# An antibody Fv against a patch of archaeal RNA polymerase

The surface covered by our binder was a patch built mainly from strands and the loops beside them. It was rich in charge, with acidic and basic side chains close together and a few greasy ones between. It belonged to a DNA-directed RNA polymerase from an archaeon, part of the machinery that copies DNA into RNA, and the chain shown may be a single domain. Every structure and every change in binding described here was computed by a model judging predicted interfaces; nothing was measured.

Target sequence: MEVKIINDEKSSLDIEIASVTLAEVLRVYANNAGAKVSVWKREHPTKNPILHIEADNAKKVLKDAIKNLEKEIDSAVTDFKKLK

The binder was an antibody Fv, with heavy and light variable domains called VH and VL. Residues are numbered sequentially along each chain.

Starting binder: VH: QVQLVQSGAEVKKPGSSVKVSCKASGGSFSYERYSWVRQAPGQGLEWMGGIVPAFRVANYAQKFQGRVTITADESTSTAYMELSSLRSEDTAVYYCARGNSELSKSRSLLAVWGQGTLVTVSS VL: AIRMTQSPSSVSASVGDRVTITCRASQGIDNRLAWYQQKPGRAPKLLISTASILQSGVPSRFSGGGSGRGFTLTISSLQLEDFATYYCQQVYSLPITFGQGTKVEIK

A model of the two together, with the target as the first chain:
Amino acid sequence: MEVKIINDEKSSLDIEIASVTLAEVLRVYANNAGAKVSVWKREHPTKNPILHIEADNAKKVLKDAIKNLEKEIDSAVTDFKKLK
Amino acid sequence: QVQLVQSGAEVKKPGSSVKVSCKASGGSFSYERYSWVRQAPGQGLEWMGGIVPAFRVANYAQKFQGRVTITADESTSTAYMELSSLRSEDTAVYYCARGNSELSKSRSLLAVWGQGTLVTVSS
Amino acid sequence: AIRMTQSPSSVSASVGDRVTITCRASQGIDNRLAWYQQKPGRAPKLLISTASILQSGVPSRFSGGGSGRGFTLTISSLQLEDFATYYCQQVYSLPITFGQGTKVEIK
């Protein structure tokens, strides 16, 4: 999956993400991690979404969002292994 | 080639409002930050705020919070700055300026500037 | 907000002189600094981005340096068209802030 940084400021981060599903998941997790603003938009239906995050430290918020998502995935993998 | 063309000079009375327009041409409008910077006679540059039109998120310098409203119209590729409760100290040239995401990973870089709009506040 | 402090406030110089302007940030901003030139009655013009990268069409006598908190703009051999006011700006964090300006004048 490709991720491209469009705007990289301490308080404002824009990331082009090749997955609408991942953009929406990260939007939610960034909001839960304390973003002041977490939204995404596509320029056109055939273009990748751009995720826009504002926070006192936008990269830290995104890092925490990703870490929490990984933790939830790891937990789900563990639970699925128990089904066998 | 991106160009920013601002509305013309204005003379205003104290207590009134002014709305300055900034029309962009020659490039993408919606995903760049459009900032407003003012300069009083003989003074330095002072950032007032800015907007990224696609997200409709405006940010303001604390000094202007509550008096300034920054908006954008994607259909006309035009950004606006409205300053209310004008005082004589608001006499200044008001510039719009935008980033260039092809040149910089920071939308705060002011790569392209409008010609400026003189706003004079006098009774 | 990140305070940007320029020095000197003004400099008197002759054509051919080497001029150095400094800009200090109140906190570390990596290389996230821009320099602008403004002539009377004109909009500012971007000269340098990322502390040291000259913009297209800017003469090579202009150079920028520094990182962290301390930055310089150098004009190696001053020309008549370089008499102007120069501003630094951090591009690290909102709110956007500028230095107070340095006026370069004819001696």

In the starting model, VH Tyr31 and Phe55 lay against the target's Ile50, and Phe55 also reached target Val39, Lys41 and His52. VH Arg33 formed a salt bridge with target Glu9, and VH Arg107 formed one with target Asp14. VH Ser106 and Ser108 also bonded to Glu9. On the light chain, VL Arg32 paired with target Asp8, while VL Tyr92 sat on target Lys10. This was our first incumbent, and each mutant was compared with the best design so far.

## 1. VL R32K

The first mutant carried one replacement in CDR-L1, R32K. Should it be made, the model predicted, recognition of the target would continue essentially unaltered, so the incumbent stayed. Arg32 had bonded to the backbone of target Asp8 and formed a salt bridge with its side chain, with the like charge of target Lys59 nearby. Lys32 kept both links to Asp8. The likely reason is simple: lysine carries the same positive charge. VH Ser106 lost its packing on Glu9, with no visible cost.

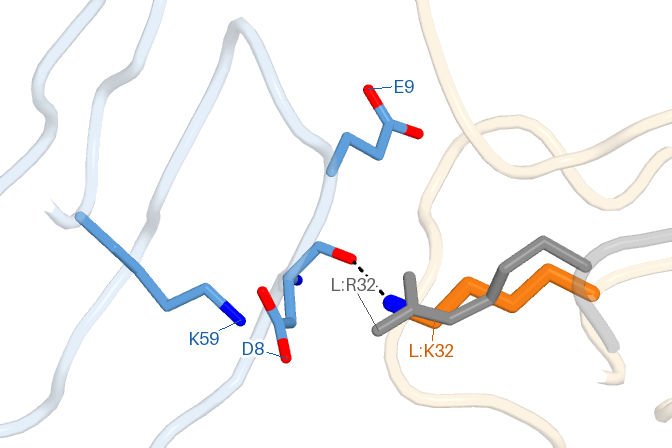
VL R32K near target Asp8, Glu9 and Lys59, with the old side chain in gray, the new one in orange and the target's residues in blue. Only one of the repeated predictions is pictured each time, with dashes for its possible hydrogen bonds; the text follows the consensus of the predictions, so the two can differ.

## 2. VH R33N, V57Y, K105L and VL R32H

This mutant combined R33N in CDR-H1, V57Y in CDR-H2 and K105L in CDR-H3 with R32H in CDR-L1. On this prediction, the four together would make binding far weaker, and the incumbent stayed. The model found no pose it could trust, so there were no new contacts to read. In the incumbent, Arg33 held target Glu9 and Ser12, Val57 rested on Val37, Lys105 made a backbone-to-backbone bond with Asp8, and VL Arg32 paired with Asp8. R33N removed a positive charge facing an acid, which may have contributed, but the replacements cannot be separated.

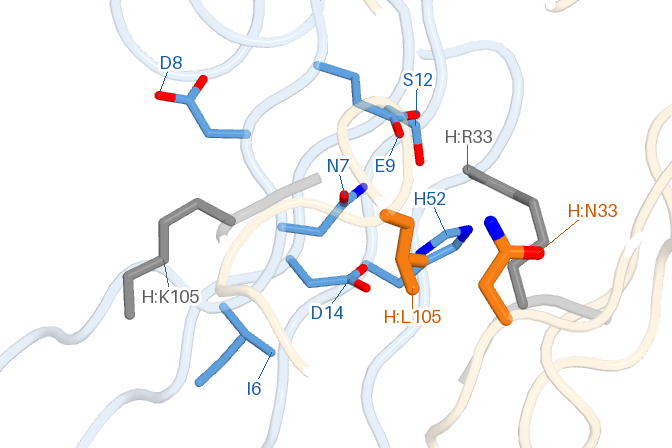
VH R33N and K105L laid onto the earlier design's pose, with target Ile6, Asn7, Asp8, Glu9, Ser12, Asp14 and His52.

## 3. VH F55V, S104A, S106E and R107K

Here F55V in CDR-H2 joined three CDR-H3 replacements, S104A, S106E and R107K. Introducing them together was predicted to decrease affinity for the target by a wide margin, and the incumbent stayed. Again no dependable pose emerged. Phe55 had covered target Val39, Lys41, Ile50 and His52; Ser104 had only grazed Ile6; Ser106 had bonded to Glu9; and Arg107 had bridged to Asp14. One plausible contributor was S106E, which brought a negative charge to a position beside the acidic Glu9. The group does not tell us how much each replacement mattered.

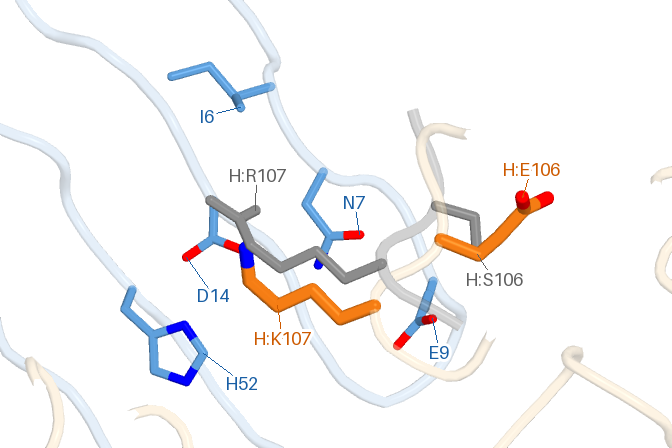
VH S106E and R107K, with target Ile6, Asn7, Glu9, Asp14 and His52.

## 4. VL S93N

The next mutant had a single replacement in CDR-L3, S93N. If it were applied to the binder, binding was predicted to go up, and this mutant became the incumbent. Ser93 had made only slight contact with target Lys10 and Ser11. Asn93 lay against Lys10 and hydrogen-bonded to both the backbone and the side chain of Ser11. A longer, polar side chain probably suited this polar spot better. The gain came despite the loss of VL Leu94's backbone bond to Ser11 and of VH Ser106's packing on Glu9.

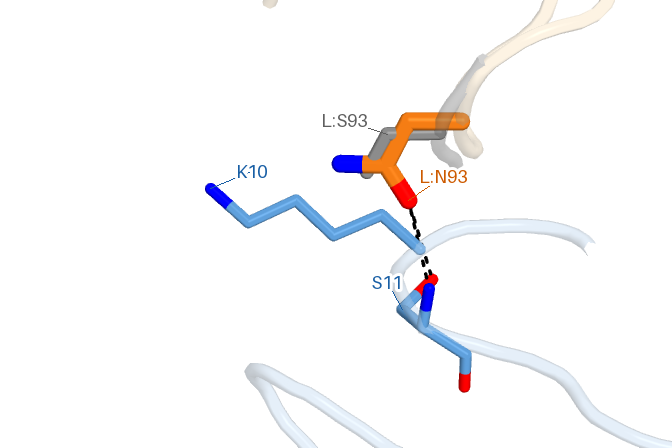
VL S93N beside target Lys10 and Ser11.

## 5. VH Y31N, R33S, F55L and VL L94V

With Asn93 carried forward, this mutant added Y31N and R33S in CDR-H1, F55L in CDR-H2 and L94V in CDR-L3. It was predicted to bind the target far less avidly than the incumbent, which therefore stayed. This time the pose could be read. Tyr31 had packed on target Lys41, Glu43 and Ile50; Asn31 kept only a hydrogen bond to Glu43. Ser33 had no lasting contact where Arg33 had bridged to Glu9, and Leu55 touched His52 alone. Val94 grazed Glu9 and Ser11, just as Leu94 had. The loss of aromatic surface and of a charge pair probably hurt, in shares we cannot assign.

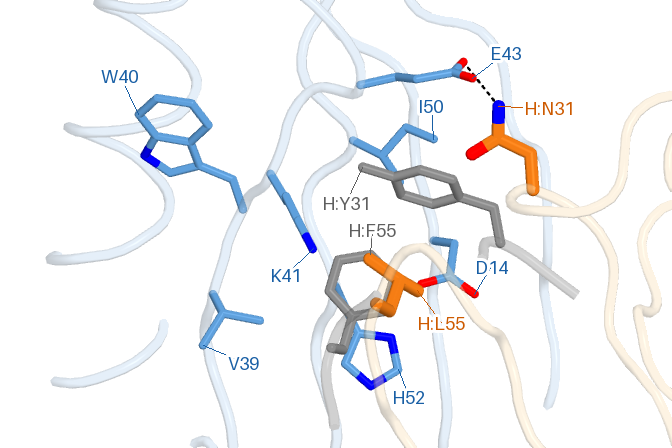
VH Y31N and F55L, with target Asp14, Val39, Trp40, Lys41, Glu43, Ile50 and His52.

## 6. VL Y92W

This mutant had one replacement in CDR-L3, Y92W. For the binder carrying it, association with the target was predicted to be on par with the incumbent, which was kept. Tyr92 had packed on target Lys10 and bonded to it backbone to backbone. Trp92 did both as well. One aromatic ring apparently served as well as the other against this lysine.

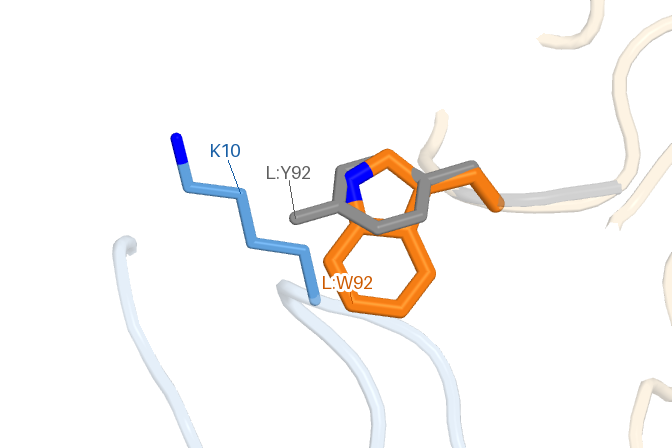
VL Y92W beside target Lys10.

## 7. VH S28T

S28T was a lone replacement in CDR-H1. Should it be made, the model expected recognition to continue much as before, and the incumbent stayed. Neither Ser28 nor Thr28 had a steady contact with the target. The two side chains are both small and carry a hydroxyl, so the swap probably offered little to gain or lose.

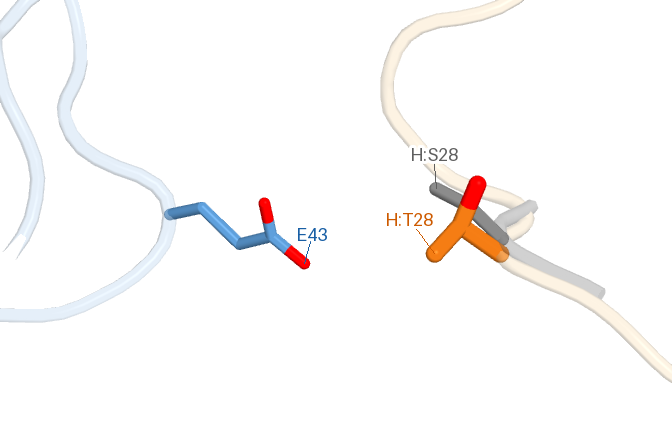
VH S28T, with target Glu43.

## 8. VH Y31I, R33F, F55W and S108R

This mutant took Y31I and R33F in CDR-H1, F55W in CDR-H2 and S108R in CDR-H3. On this prediction, the set would make binding far weaker, so the incumbent remained. The model offered no reliable arrangement. Before the change, Tyr31 and Phe55 had covered target Ile50, Arg33 had bridged to Glu9, and Ser108 had bonded to Glu9 through both backbone and side chain. R33F exchanged a charged partner for Glu9 for a greasy ring, a likely handicap. F55W kept an aromatic ring, but in this company it could not be judged.

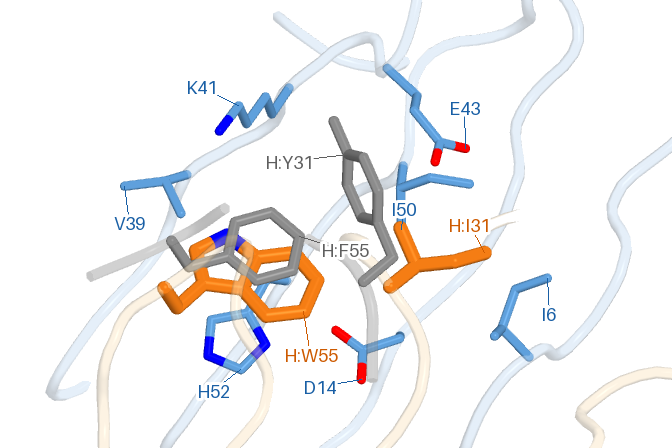
VH Y31I and F55W, with target Ile6, Asp14, Val39, Lys41, Glu43, Ile50 and His52.

## 9. VH S101N

A single CDR-H3 replacement came next, S101N. Introducing it was predicted to leave the binder's affinity for the target about the same, and the incumbent stayed. Ser101 had brushed lightly against target Ile6, and so did Asn101. With so little contact on either side of the change, this position probably had little influence on binding.

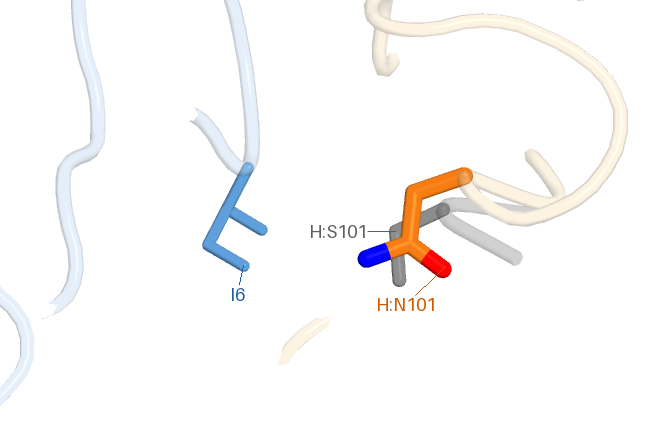
VH S101N beside target Ile6.

## 10. VH Y31I, R56G, K105G and VL N93S

This mutant joined Y31I in CDR-H1, R56G in CDR-H2 and K105G in CDR-H3 to N93S in CDR-L3, which restored the starting serine. If all four were applied, binding was predicted to go down sharply, and the incumbent stayed. No trustworthy pose was found. Tyr31 had packed on target Lys41, Glu43 and Ile50, Lys105 had touched Ile5 and bonded to Asp8 through its backbone, and Asn93 had held Ser11. Arg56 had no steady contact to lose. Y31I removed an aromatic ring, one possible contributor among several.

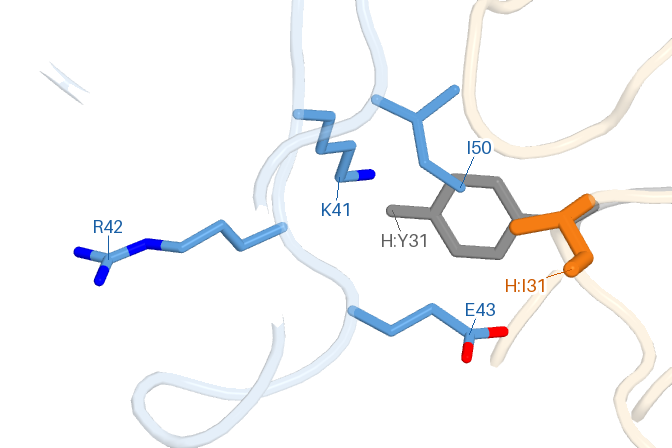
VH Y31I, with target Lys41, Arg42, Glu43 and Ile50.

## 11. VH S108P

S108P stood alone, in CDR-H3. The mutant was predicted to bind the target far less avidly than the incumbent, which stayed in place. Ser108 had made two kinds of hydrogen bond to target Glu9, one from its backbone and one from its side chain. With Pro108 the model no longer gave a dependable pose. Proline has no hydroxyl to replace serine's, which probably accounts for part of the damage. Because nothing else changed, the predicted loss belonged to this replacement.

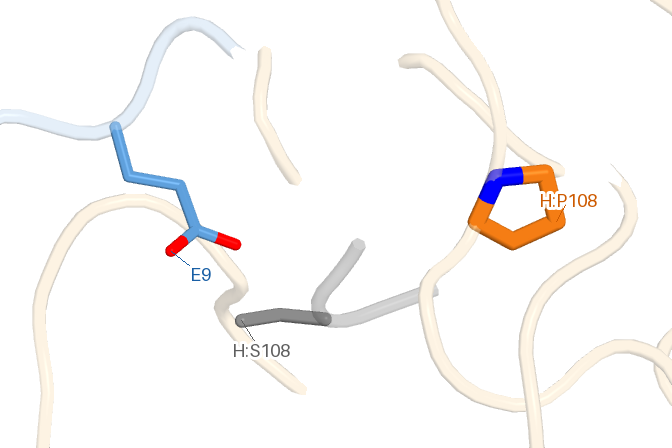
VH S108P laid onto the earlier design's pose, with target Glu9.

## 12. VH S28D, R33N, N59P and S101Q

All four replacements here were in VH: S28D and R33N in CDR-H1, N59P in CDR-H2 and S101Q in CDR-H3. For the binder carrying them, association with the target was predicted to be strongly disfavored relative to the incumbent, which was kept. No confident arrangement survived. Arg33 had bridged to target Glu9, Asn59 had lightly touched Glu54, Ser101 had grazed Ile6, and Ser28 had no steady contact. Removing Arg33's charge again looked a likely contributor, though not a proven one.

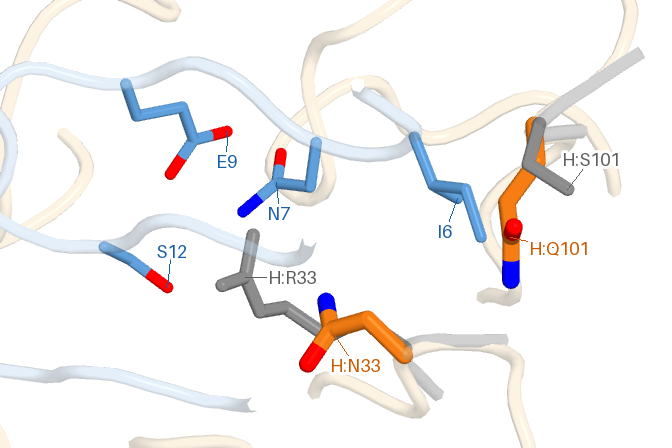
VH R33N and S101Q, with target Ile6, Asn7, Glu9 and Ser12.

## 13. VH S106I

S106I was a single replacement in CDR-H3. Should it be made, recognition of the target was predicted to deteriorate, and the incumbent stayed. Ser106 had hydrogen-bonded to target Glu9. Ile106 only skimmed Asn7 and Glu9, probably because a greasy side chain cannot make that polar link. Elsewhere, VH Arg33 gained a bond to Ser12 and VH Lys105 packed on Ile6, but these did not rescue the prediction.

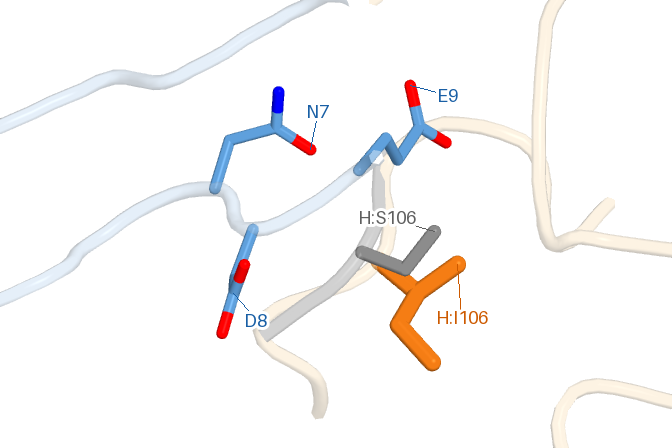
VH S106I, with target Asn7, Asp8 and Glu9.

## 14. VH S106H

The same position was tested alone again, this time with S106H. On this prediction, the replacement would make binding weaker, and the incumbent stayed. His106 could still hydrogen-bond, but to the backbone of target Asp8 instead of to Glu9. Histidine is much bulkier than serine, which may be why the original link was not kept. A polar side chain alone was evidently not enough here.

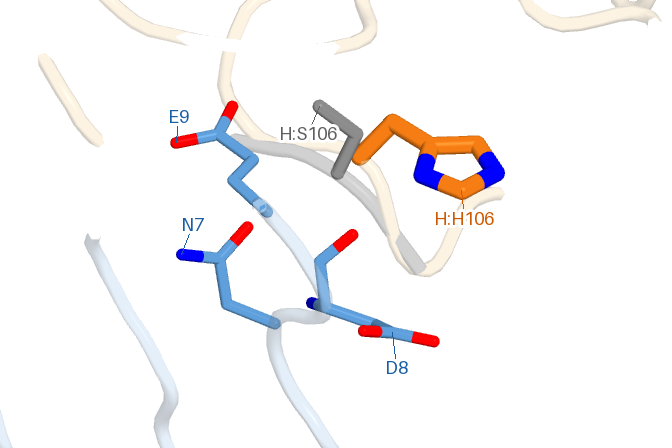
VH S106H, with target Asn7, Asp8 and Glu9.

## 15. VH Y31F

This mutant made one replacement in CDR-H1, Y31F. Introducing it was predicted to increase the binder's affinity for the target, and the mutant became the incumbent, with VL Asn93 still in place. Tyr31 had packed on target Lys41, Glu43 and Ile50 and bonded to the backbone of Glu43. Phe31 gave up that bond but kept the packing and added Arg42. The aromatic surface probably mattered more than the hydroxyl. VH Ser28 gained a bond to Glu43, while the backbone bonds from VH Ala54 to Lys41 and from VH Arg107 to Glu9 disappeared, so contacts alone do not fully explain the gain.

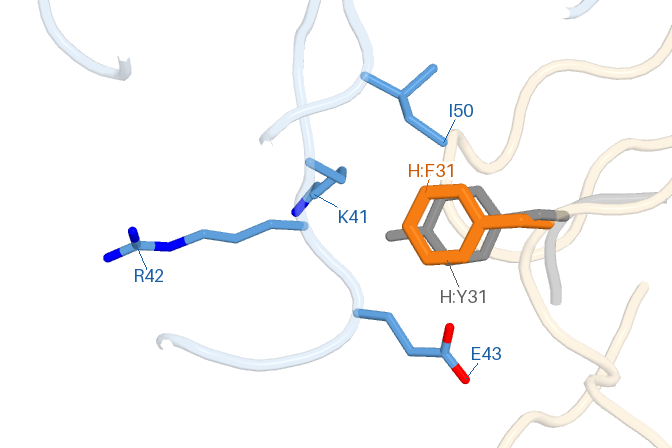
VH Y31F, with target Lys41, Arg42, Glu43 and Ile50.

## 16. VH F31D, R33K, S101A and S106N

From the Phe31 incumbent, this mutant took F31D and R33K in CDR-H1, with S101A and S106N in CDR-H3. If they were applied together, binding was predicted to go down steeply, and the incumbent stayed. The model lost its confident pose. Phe31 had covered target Lys41, Arg42, Glu43 and Ile50, whereas F31D put a small, charged side chain there, a probable weakness beside Ile50. R33K preserved the positive charge, yet its own effect stayed hidden within the group.

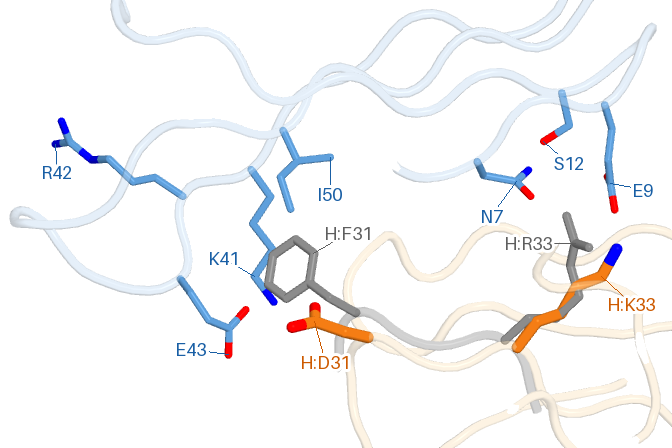
VH F31D and R33K, with target Asn7, Glu9, Ser12, Lys41, Arg42, Glu43 and Ile50.

## 17. VH K105H, S106V and VL Y92T, N93Y

This mutant paired K105H and S106V in CDR-H3 with Y92T and N93Y in CDR-L3. It was likely, by the model's estimate, to bind the target far less avidly than the incumbent, which was retained. His105 kept the backbone bond to target Asp8 but lost contact with Ile5. Val106 packed on Glu9 without the hydrogen bond, Thr92 kept its contacts with Lys10, and Tyr93 lost both bonds to Ser11. VH Arg33's bridge to Glu9 vanished too, though new links to Ser12 and Lys41 appeared elsewhere. Lost polar and charged links probably outweighed those gains.

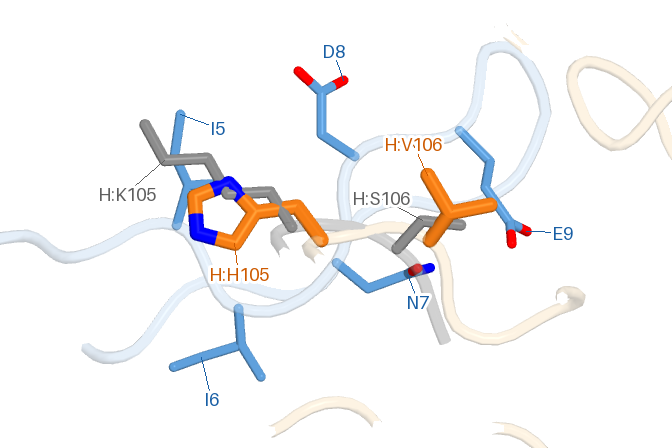
VH K105H and S106V, with target Ile5, Ile6, Asn7, Asp8 and Glu9.

## 18. VH F29D, E102R and VL R32K, N93D

This mutant combined F29D in CDR-H1 and E102R in CDR-H3 with R32K in CDR-L1 and N93D in CDR-L3. For the binder carrying all four, association with the target was predicted to be favored over the incumbent, and the whole set was carried forward. Glu102 had touched nothing steadily; Arg102 formed a salt bridge with target Glu43, an attraction of opposite charges that probably helped. Asp29 sat near Glu43 with a like charge, which is not an obvious benefit. Lys32 kept its links to Asp8, and Asp93 kept Asn93's contacts with Lys10 and Ser11. No single replacement can claim the gain.

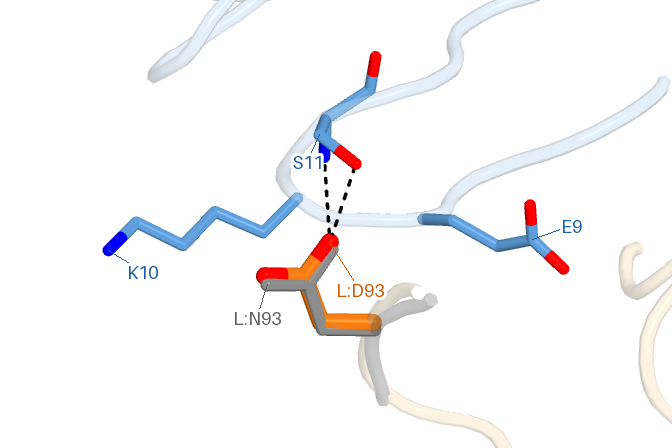
VL N93D, with target Glu9, Lys10 and Ser11.

## The best design and what this target wanted

The last mutant was the overall best, predicted to bind far better than the starting design. It carried F29D, Y31F and E102R in VH, and R32K and S93D in VL.

Final binder: VH: QVQLVQSGAEVKKPGSSVKVSCKASGGSDSFERYSWVRQAPGQGLEWMGGIVPAFRVANYAQKFQGRVTITADESTSTAYMELSSLRSEDTAVYYCARGNSRLSKSRSLLAVWGQGTLVTVSS VL: AIRMTQSPSSVSASVGDRVTITCRASQGIDNKLAWYQQKPGRAPKLLISTASILQSGVPSRFSGGGSGRGFTLTISSLQLEDFATYYCQQVYDLPITFGQGTKVEIK

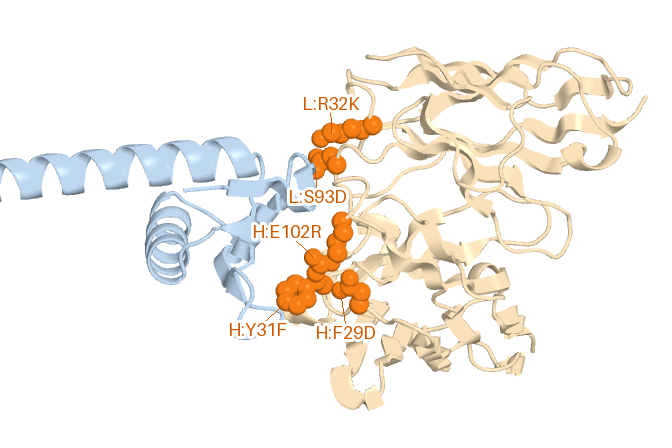
The whole final complex, with the target in pale blue, the binder in pale orange and the side chains that differ from the start as orange spheres.

The predictions favored an aromatic side chain at VH 31, with phenylalanine ahead of tyrosine, over target Lys41 and Ile50. They also favored keeping Phe55 in VH, which covered the same greasy patch, although its replacements were tried only in groups. VH Arg33 and Arg107 supplied positive charge to Glu9 and Asp14; every change to them came in a failing group, so their importance is likely but not isolated. Arg102 in VH offered a similar match to Glu43, again untested alone.

The clearest warnings concerned the two serines facing Glu9. At VH 106, isoleucine and histidine were each predicted to weaken binding on their own, which favors a small, polar residue. At VH 108, proline alone was predicted to be severely damaging.

On the light chain, position 32 wanted a positive charge for Asp8, and lysine matched arginine. Position 92 accepted either tyrosine or tryptophan against Lys10. Position 93 favored asparagine over serine beside Lys10 and Ser11, and aspartate held the same contacts in the best design. VH 28 and 101 tolerated the mild single replacements S28T and S101N, so they seem poor places to look for large gains. Overall, the predictions favor matching charge with opposite charge, keeping aromatic cover over the greasy patch, and avoiding bulk or proline where small serines meet Glu9.